# Tuning a minibinder against ribosomal silencing factor RsfS

The target, RsfS from Eubacteriales: MDSKTMAMAAAKALYDRKGEHVDVIHVADMTIIADYMVLASGNSPIQVRALCDDLQEKMAEQGVDCIRLEGYASGRWIVCDYGDLLVHIFHKEEREFYNLERLWSDGGNVERYEG

The starting design, an 88-residue minibinder: MTLEELRAKVASAIKQEDFSIDKLESILDKFEDDEEVKEIKKIFNKMIKNNIGIDDDGDDGDEDYEEILERLKEILKFFFFLILRLLQ

A model of the two together, with the target as the first chain:
């Protein structure tokens, strides 16, 4: 599965599980660490962990396994590694602080996933 | 130090939650000529400037200090994670 298709599948999974502010950022022209980043927010650590669980389930149904993840226990910032895709699931308070869009946004490479 | 030895050291640091700026910088400096390491270092410096290098307008007392330390820990965890990805 190519990186764009993975990014859109991840965004859909997070959106369908009521993740908030689901953004897809094409970062291939800005950095070598990934082709895409997908960002989503949850309202509590419990919801953030649930978003991660559903993401992994939905991606696995499509034959895409998470290589590794970090931050699951705290539920404040979970990073899921899908190779050329990195998924960031934040508690909403952490997302506003880090503002990762500012690091990799060029004004035209961010798309809000709306279903 | 070999790449295999570095990978094991980073994986151990992640598993033990042993994240420090000094350890991260030591790793980044040892491999400073690597293009991916240069990229990770650039991103790290930007995140520190944006999130820890305070350019705020308020008197952010002692409570902000503890929260800043927790945020620094999360940032360091992310960068150790990026290093581990690079090394596989």
């Amino acid at each position: 599965m190519d990186s764009k298709t993975m990014a859109m599948a991840a965004a859909k999974a997070l959106y369908d599980r009521k993740g908030e502010h689901v953004d897809v950022i094409h970062v291939a022209d800005m950095t070598i660490i990934a082709d895409y980043m997908v960002l989503a927010s949850g309202n509590s650590p419990i919801q953030v962990r649930a978003l991660c669980d559903d993401l992994q389930e939905k991606m696995a149904e499509q034959g895409v396994d998470c290589i590794r993840l970090e931050g699951y226990a705290s539920g404040r910032w979970i990073v899921c590694d899908y190779g050329d895709l990195l998924v960031h699931i934040f508690h909403k308070e952490e997302r506003e602080f880090y503002n990762l869009e500012r690091l990799w946004s060029d004004g035209g490479n961010v798309e809000r996933y709306e279903g | 130090m070999t790449l295999e030895e570095l990978r094991a050291k980073v994986a151990s640091a992640i598993k033990q939650e042993d994240f420090s700026i000094d350890k991260l910088e030591s790793i980044l400096d040892k491999f400073e000529d690597d293009e991916e390491v240069k990229e990770i270092k650039k991103i790290f410096n930007k995140m520190i400037k944006n999130n820890i290098g305070i350019d705020d307008d308020g008197d952010d007392g002692d409570e902000d200090y503890e929260e800043i330390l927790e945020r620094l820990k999360e940032i360091l965890k992310f960068f150790f994670f990026l290093i581990l990805r690079l090394l596989q």

The binder's fourth helix lies across the target's sheet, over Trp77, Val79 and Asp81, with Arg68 and Arg76 nearby. Its third helix and the following loop meet the target's Thr31–Ile33 loop and the helical stretch from Phe97 to Trp104. All structures and outcomes here are model predictions, untested by experiment.

Each variant is built on the working design, the best so far, and compared with it. Swapped residues always belong to the binder.

## The fourth helix and the target's sheet

The first variant puts methionine in place of Ile75 and lysine in place of Arg85, and it scores above the start. Met75 rests on the target's Tyr98, as isoleucine does. Lys85 keeps the salt bridge to the target's Asp81 and the hydrogen bond to its Gly83 backbone, and trades a backbone bond to Ile33 for packing there. It also avoids arginine's close approach to the target's Arg68. Less repulsion may help, though the swaps are not tested separately. Both enter the working design.

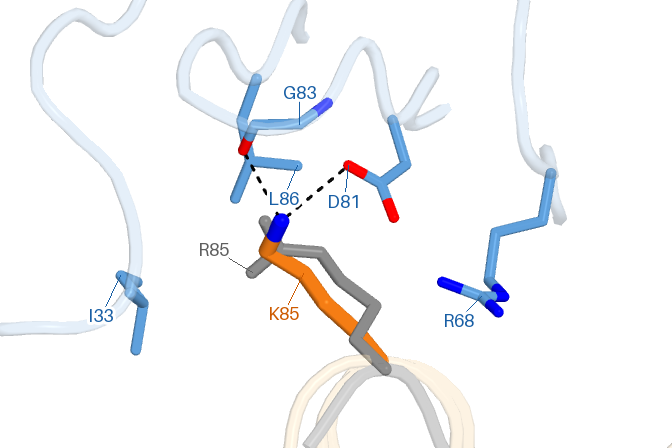
Lysine in place of Arg85 near the target's Arg68, Asp81 and Gly83, with the old side chain gray, the new one orange and target residues blue. Throughout, dashed lines are the polar contacts of just the one model drawn; the text follows the consensus of the predictions, so the two can differ.

Aspartate in place of Glu70 is predicted to be neutral. Glutamate only grazes the target's Arg76, while aspartate forms a salt bridge with it. Exposed ion pairs compete with water, which may explain the lack of benefit. Glu70 stays.

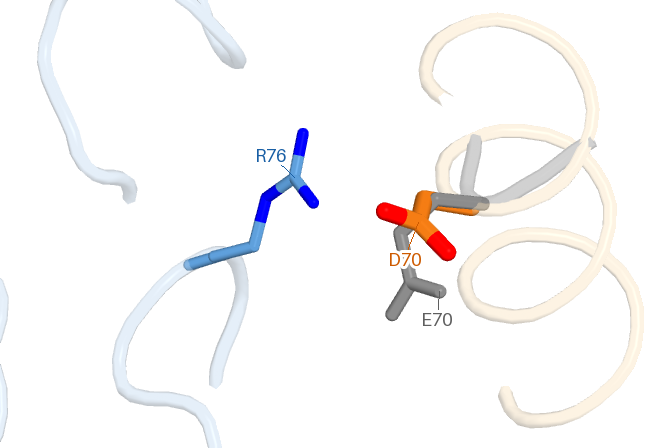
Aspartate in place of Glu70, beside the target's Arg76.

With phenylalanine in place of Ile43, tryptophan in place of Phe81 and glutamate in place of Leu84, the variant is expected to be a weaker binder. Phe43 adds contact with the target's Leu100, and Glu84 pairs with its Arg68. Trp81 hydrogen-bonds to the target's Glu70 but loses Leu69 and Leu86. The bulkier side chains may fit less well, although no single swap can be blamed.

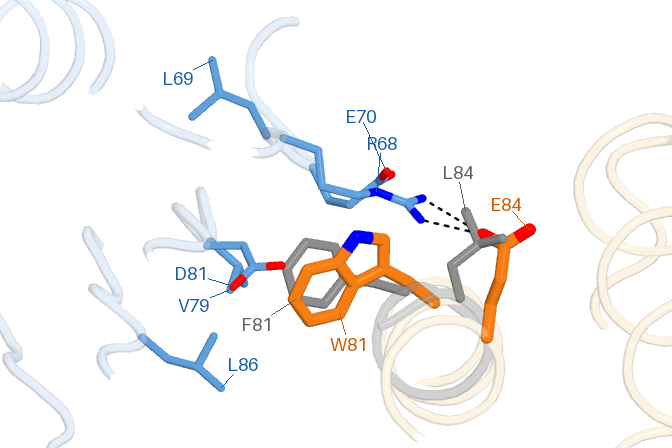
Tryptophan in place of Phe81 and glutamate in place of Leu84, with the target's Arg68, Glu70, Val79 and Asp81.

Aspartates in place of Glu39 and Glu74, with methionine in place of Phe78, score below the working design. Asp39 keeps the hydrogen bond to the target's Thr31 but no longer reaches Ile32. Asp74 gains a salt bridge to the target's Arg76 while approaching its like-charged Glu94. Met78 still covers the target's Trp77 and Val79, but exchanges His88 for Glu70. Lost packing may outweigh the new ion pair.

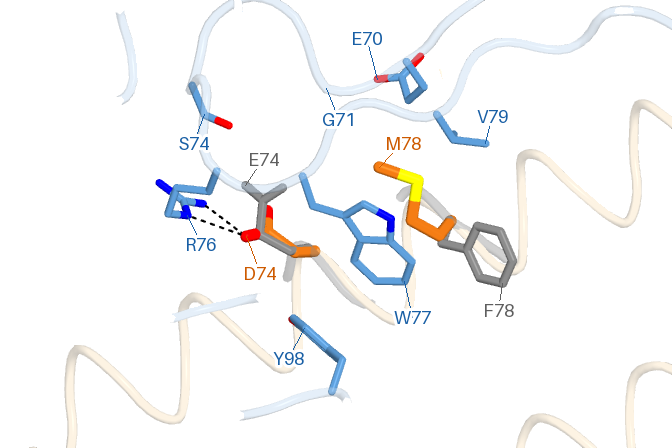
Methionine in place of Phe78 and aspartate in place of Glu74, near the target's Arg76, Trp77 and Val79.

Leucine in place of Phe78, on its own, is predicted to be very harmful. The phenyl ring sits against the target's Trp77, Val79 and His88, whereas with leucine the complex cannot be modelled reliably. Hydrophobicity alone seems insufficient: this patch probably needs a broad, flat ring.

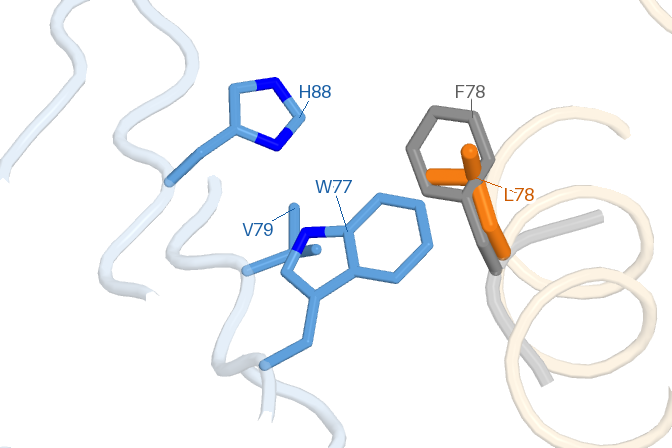
Leucine in place of Phe78, with the target's Trp77, Val79 and His88.

Tyrosine in place of Glu70 scores about level with the working design. The ring lies against the target's Arg76 and hydrogen-bonds to its Ser74, where glutamate makes only glancing contact. These additions bring no evident advantage, suggesting a tolerant position, and Glu70 is retained.

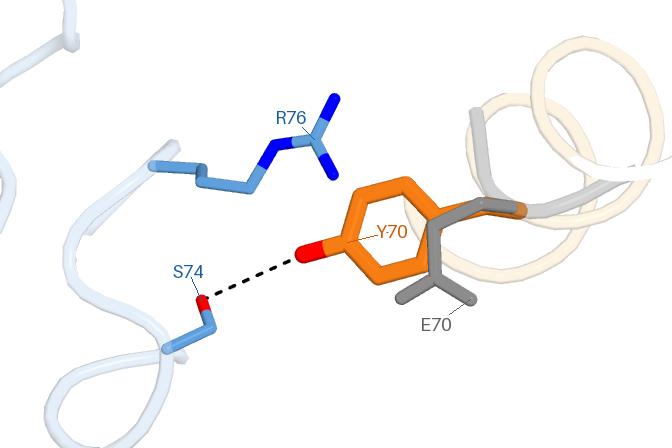
Tyrosine in place of Glu70, beside the target's Ser74 and Arg76.

## The hydrophobic patches and their charged borders

Glutamine in place of Met47, together with isoleucine in place of Leu84, is predicted to be harmful. Met47 packs against the target's Leu100 and Leu103. Glutamine keeps Leu103 and bonds to the Tyr98 backbone, but loses Leu100. Ile84 makes fuller contact with the target's Arg68. A polar amide may suit the leucine surface poorly, though either swap could be responsible.

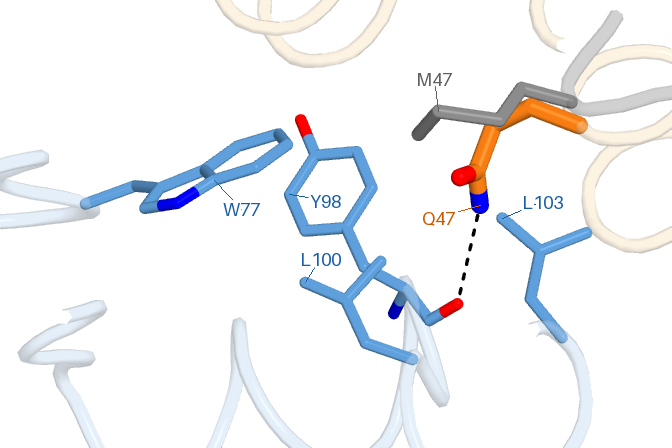
Glutamine in place of Met47, among the target's Tyr98, Leu100 and Leu103.

The next variant has asparagine in place of Glu70, glutamine in place of Glu74 and glutamate in place of Phe78. It scores far below the working design, and its placement on the target is uncertain. The two original glutamates touch the target only lightly. Losing Phe78 is the likeliest cause, given the leucine result and the cost of putting a charge against the target's Trp77 and Val79.

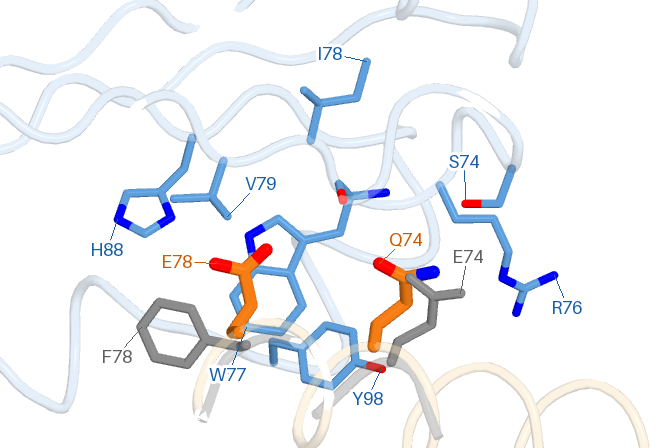
Glutamate in place of Phe78 and glutamine in place of Glu74 near the target's Arg76, Trp77 and Val79, with the variant laid onto the earlier design's pose.

Isoleucine in place of Glu36, asparagine in place of Glu74 and glutamate in place of Gln88 are together predicted to be harmless, without being helpful. Ile36 loosens contact with the target's Ile32, Asn74 remains marginal, and Glu88 forms a salt bridge with the target's Arg68. Small gains and losses may cancel, and the working design is unchanged.

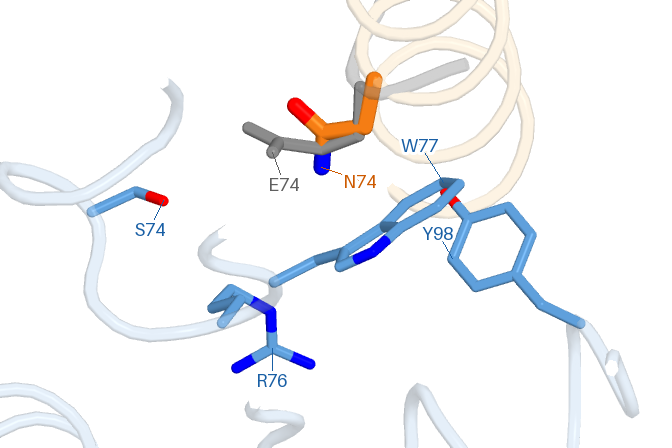
Asparagine in place of Glu74, near the target's Ser74, Arg76, Trp77 and Tyr98.

A variant with isoleucine in place of Met47 and glutamate in place of Lys85 is expected to be a much weaker binder. No dependable arrangement emerges, so its contacts are unknown. Glutamate would face the target's Asp81 with a like charge where lysine forms a salt bridge. Branched isoleucine might also fit poorly against the target's Leu100 and Leu103.

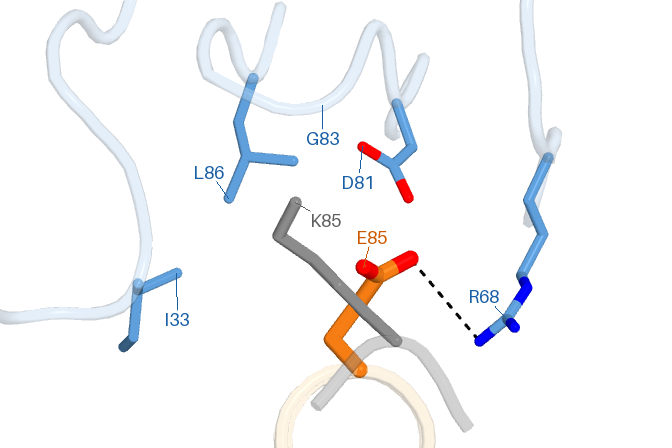
Glutamate in place of Lys85, with the target's Arg68, Asp81 and Gly83.

Methionine in place of Lys85, alone, scores below the working design. It preserves the packing against the target's Ile33, Asp81 and Leu86, but can form neither the Asp81 salt bridge nor the Gly83 hydrogen bond. Because the two side chains are similar in shape, this points to lysine's charged tip as the valuable feature.

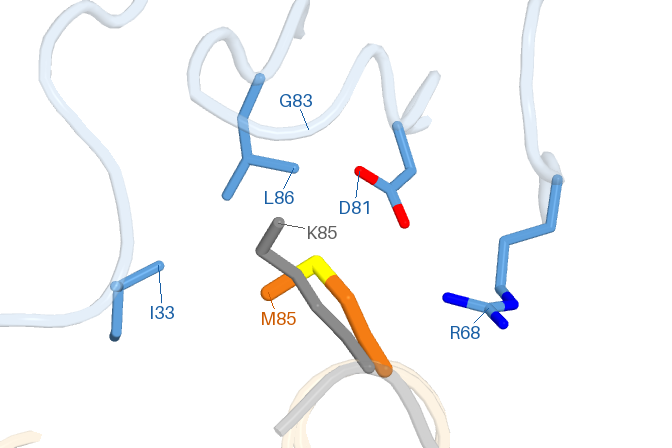
Methionine in place of Lys85, with the target's Ile33, Asp81, Gly83 and Leu86.

Methionine in place of Phe81 is predicted to be helpful. It keeps contact with the target's Arg68, Glu70 and Val79 while giving up Leu69, Asp81 and Leu86. Elsewhere, the binder's Ile52 meets the target's Phe97. A smaller, flexible side chain may settle more easily between these charged residues, which would also fit the result for the tryptophan variant. Met81 joins the working design.

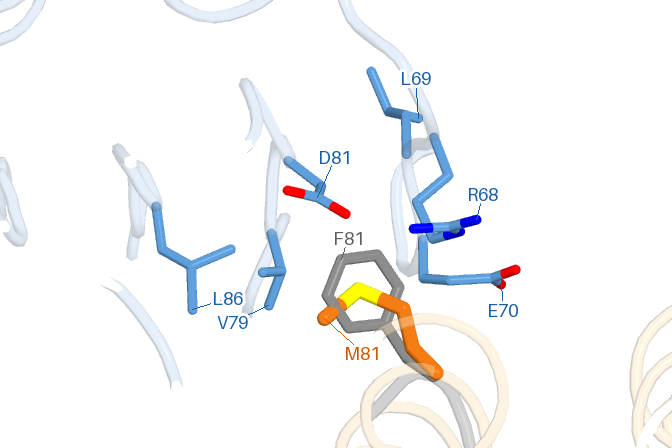
Methionine in place of Phe81, over the target's Arg68, Glu70 and Val79.

## The rim of the interface

Glutamine in place of Glu70, aspartate in place of Glu74 and arginine in place of Lys77 score far above the working design. Gln70 continues to lie against the target's Arg76. Asp74 exchanges a hydrogen bond to the target's Ser74 for a salt bridge to Arg76, despite nearing Glu94. Arg77 reaches the target's Glu70, where lysine has no lasting contact. Meanwhile, the binder's Met47 leaves the target's Leu100 and Leu103, and its Ile52 leaves Phe97.

Better charge matching is a plausible explanation. However, Asp74 also appears in an earlier variant that scores lower, and the credit belongs to the combination. All three swaps are carried forward.

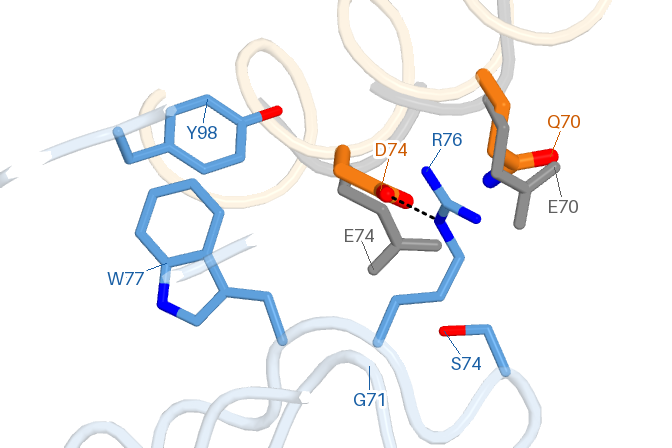
Aspartate in place of Glu74 and glutamine in place of Glu70, near the target's Ser74 and Arg76.

Aspartate in place of Gln70 makes no clear difference to predicted binding. It adds a salt bridge to the existing contact with the target's Arg76, while the binder's Arg77 comes close to that same positive charge. Again, an ion pair at this position brings no net gain, so Gln70 stays.

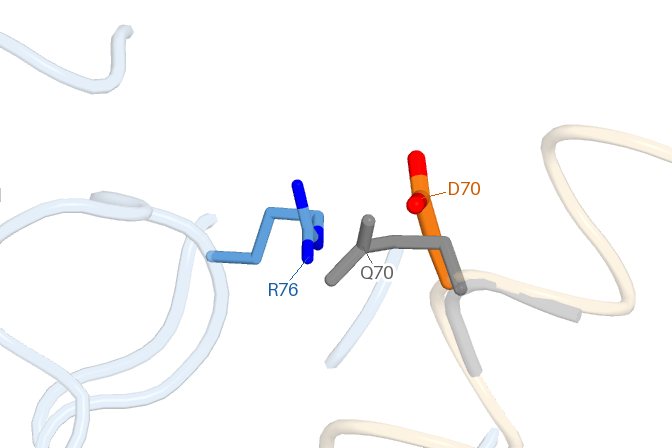
Aspartate in place of Gln70, beside the target's Arg76.

Leucine in place of Glu39, alanine in place of Ile54 and threonine in place of Arg77 are together predicted to be very harmful. Leu39 loses the hydrogen bond to the target's Thr31 and the packing on Ile32. The binder's Glu36 picks up hydrogen bonds to both, but its Ile43 loses the target's Ile33. Thr77 still touches the target's Glu70, now without a positive charge, and position 54 makes no persistent contact either way. A disturbed fit at the Thr31 loop or the missing charge could each contribute.

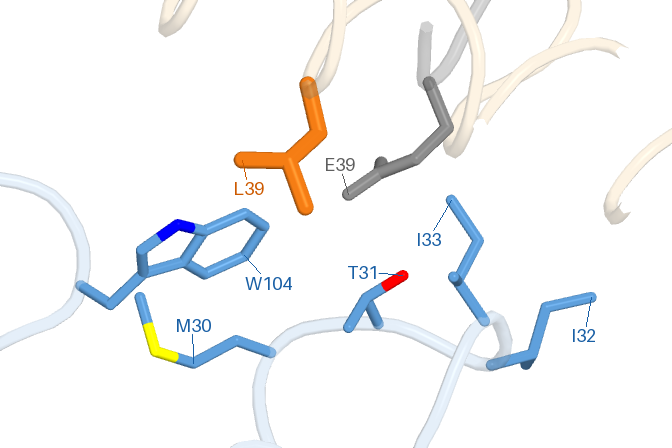
Leucine in place of Glu39, beside the target's Thr31, Ile32 and Ile33.

With tyrosine in place of Asn51, lysine in place of Ile54 and valine in place of Leu84, the variant scores below the working design. Tyr51 keeps contact with the target's Phe97 but loses Tyr98. Lys54, unlike isoleucine, reaches the target, touching Phe97 and bonding to the Glu96 and Phe97 backbone. Val84, like leucine, only brushes the target's Arg68. The lost Tyr98 contact might matter, but the contacts single out no cause.

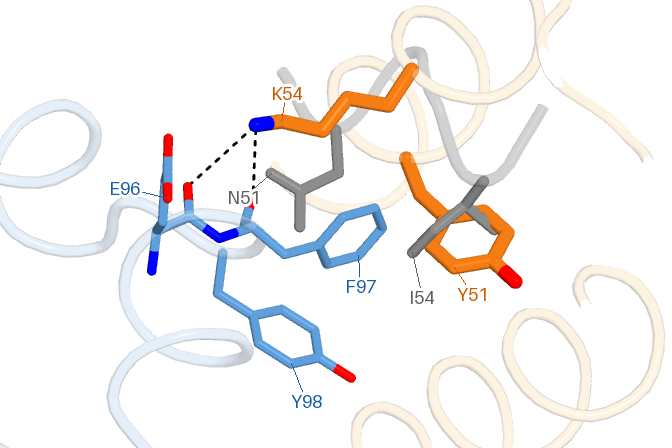
Tyrosine in place of Asn51 and lysine in place of Ile54, near the target's Glu96, Phe97 and Tyr98.

Lysine in place of Ile54 with isoleucine in place of Leu84 is expected to give a weaker binder. Lys54 packs against the target's Phe97 and bonds to its backbone, and Ile84 sits more closely on the target's Arg68. These added contacts do not explain the decline. One possibility is that branching near the backbone at position 84 suits the helix less well than leucine does.

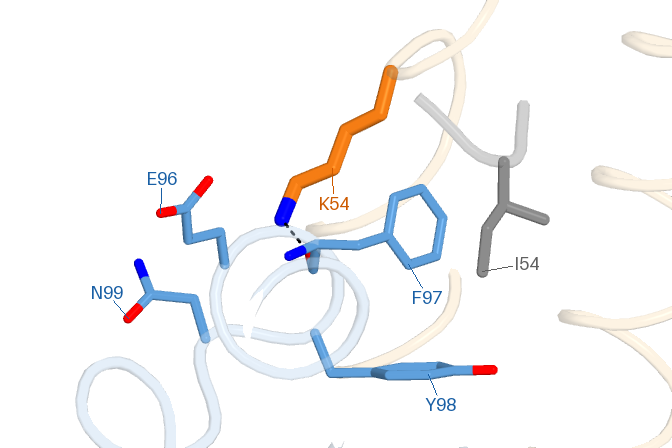
Lysine in place of Ile54 near the target's Phe97, with the old binder laid onto the new pose.

## What RsfS asks of a binder

The best design overall carries Gln70, Asp74, Met75, Arg77, Met81 and Lys85. It scores far above the start, and its interface is modelled with confidence.

Its sequence: MTLEELRAKVASAIKQEDFSIDKLESILDKFEDDEEVKEIKKIFNKMIKNNIGIDDDGDDGDEDYEEILQRLKDMLRFFFMLILKLLQ

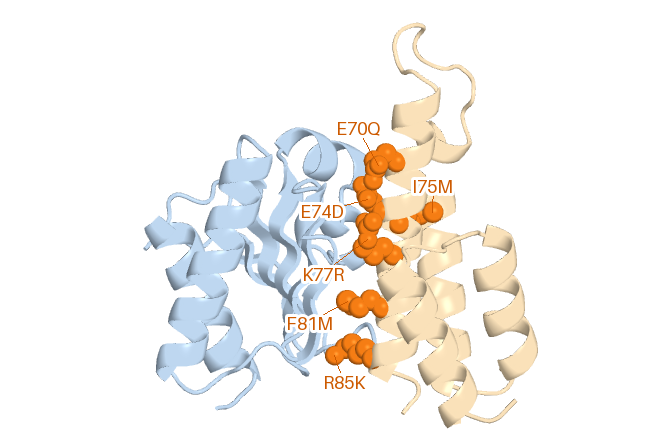
The whole final complex, with the target pale blue, the binder pale orange and side chains that differ from the start as orange spheres.

The predictions most clearly favor three binder residues: aromatic Phe78 against the target's Trp77, Val79 and His88; flexible Met81 over its Arg68, Glu70 and Val79; and positive Lys85 at its Asp81 and Gly83. They also favor Gln70, Asp74 and Arg77 as a set, facing the target's Arg76 and Glu70, although position 70 tolerates varied side chains.

On weaker evidence from combined swaps, they favor keeping Glu39 at the target's Thr31 loop, Ile43 against its Ile33 and Trp104, and Met47 and Asn51 near its Tyr98. Every variant that replaces Ile54 or Leu84 also scores lower.

The predictions argue against removing the ring at binder position 78, enlarging position 81, or neutralizing or reversing the charge at 85. They give little support to adding peripheral salt bridges or hydrogen bonds for their own sake, since such contacts repeatedly appear without any gain in predicted binding.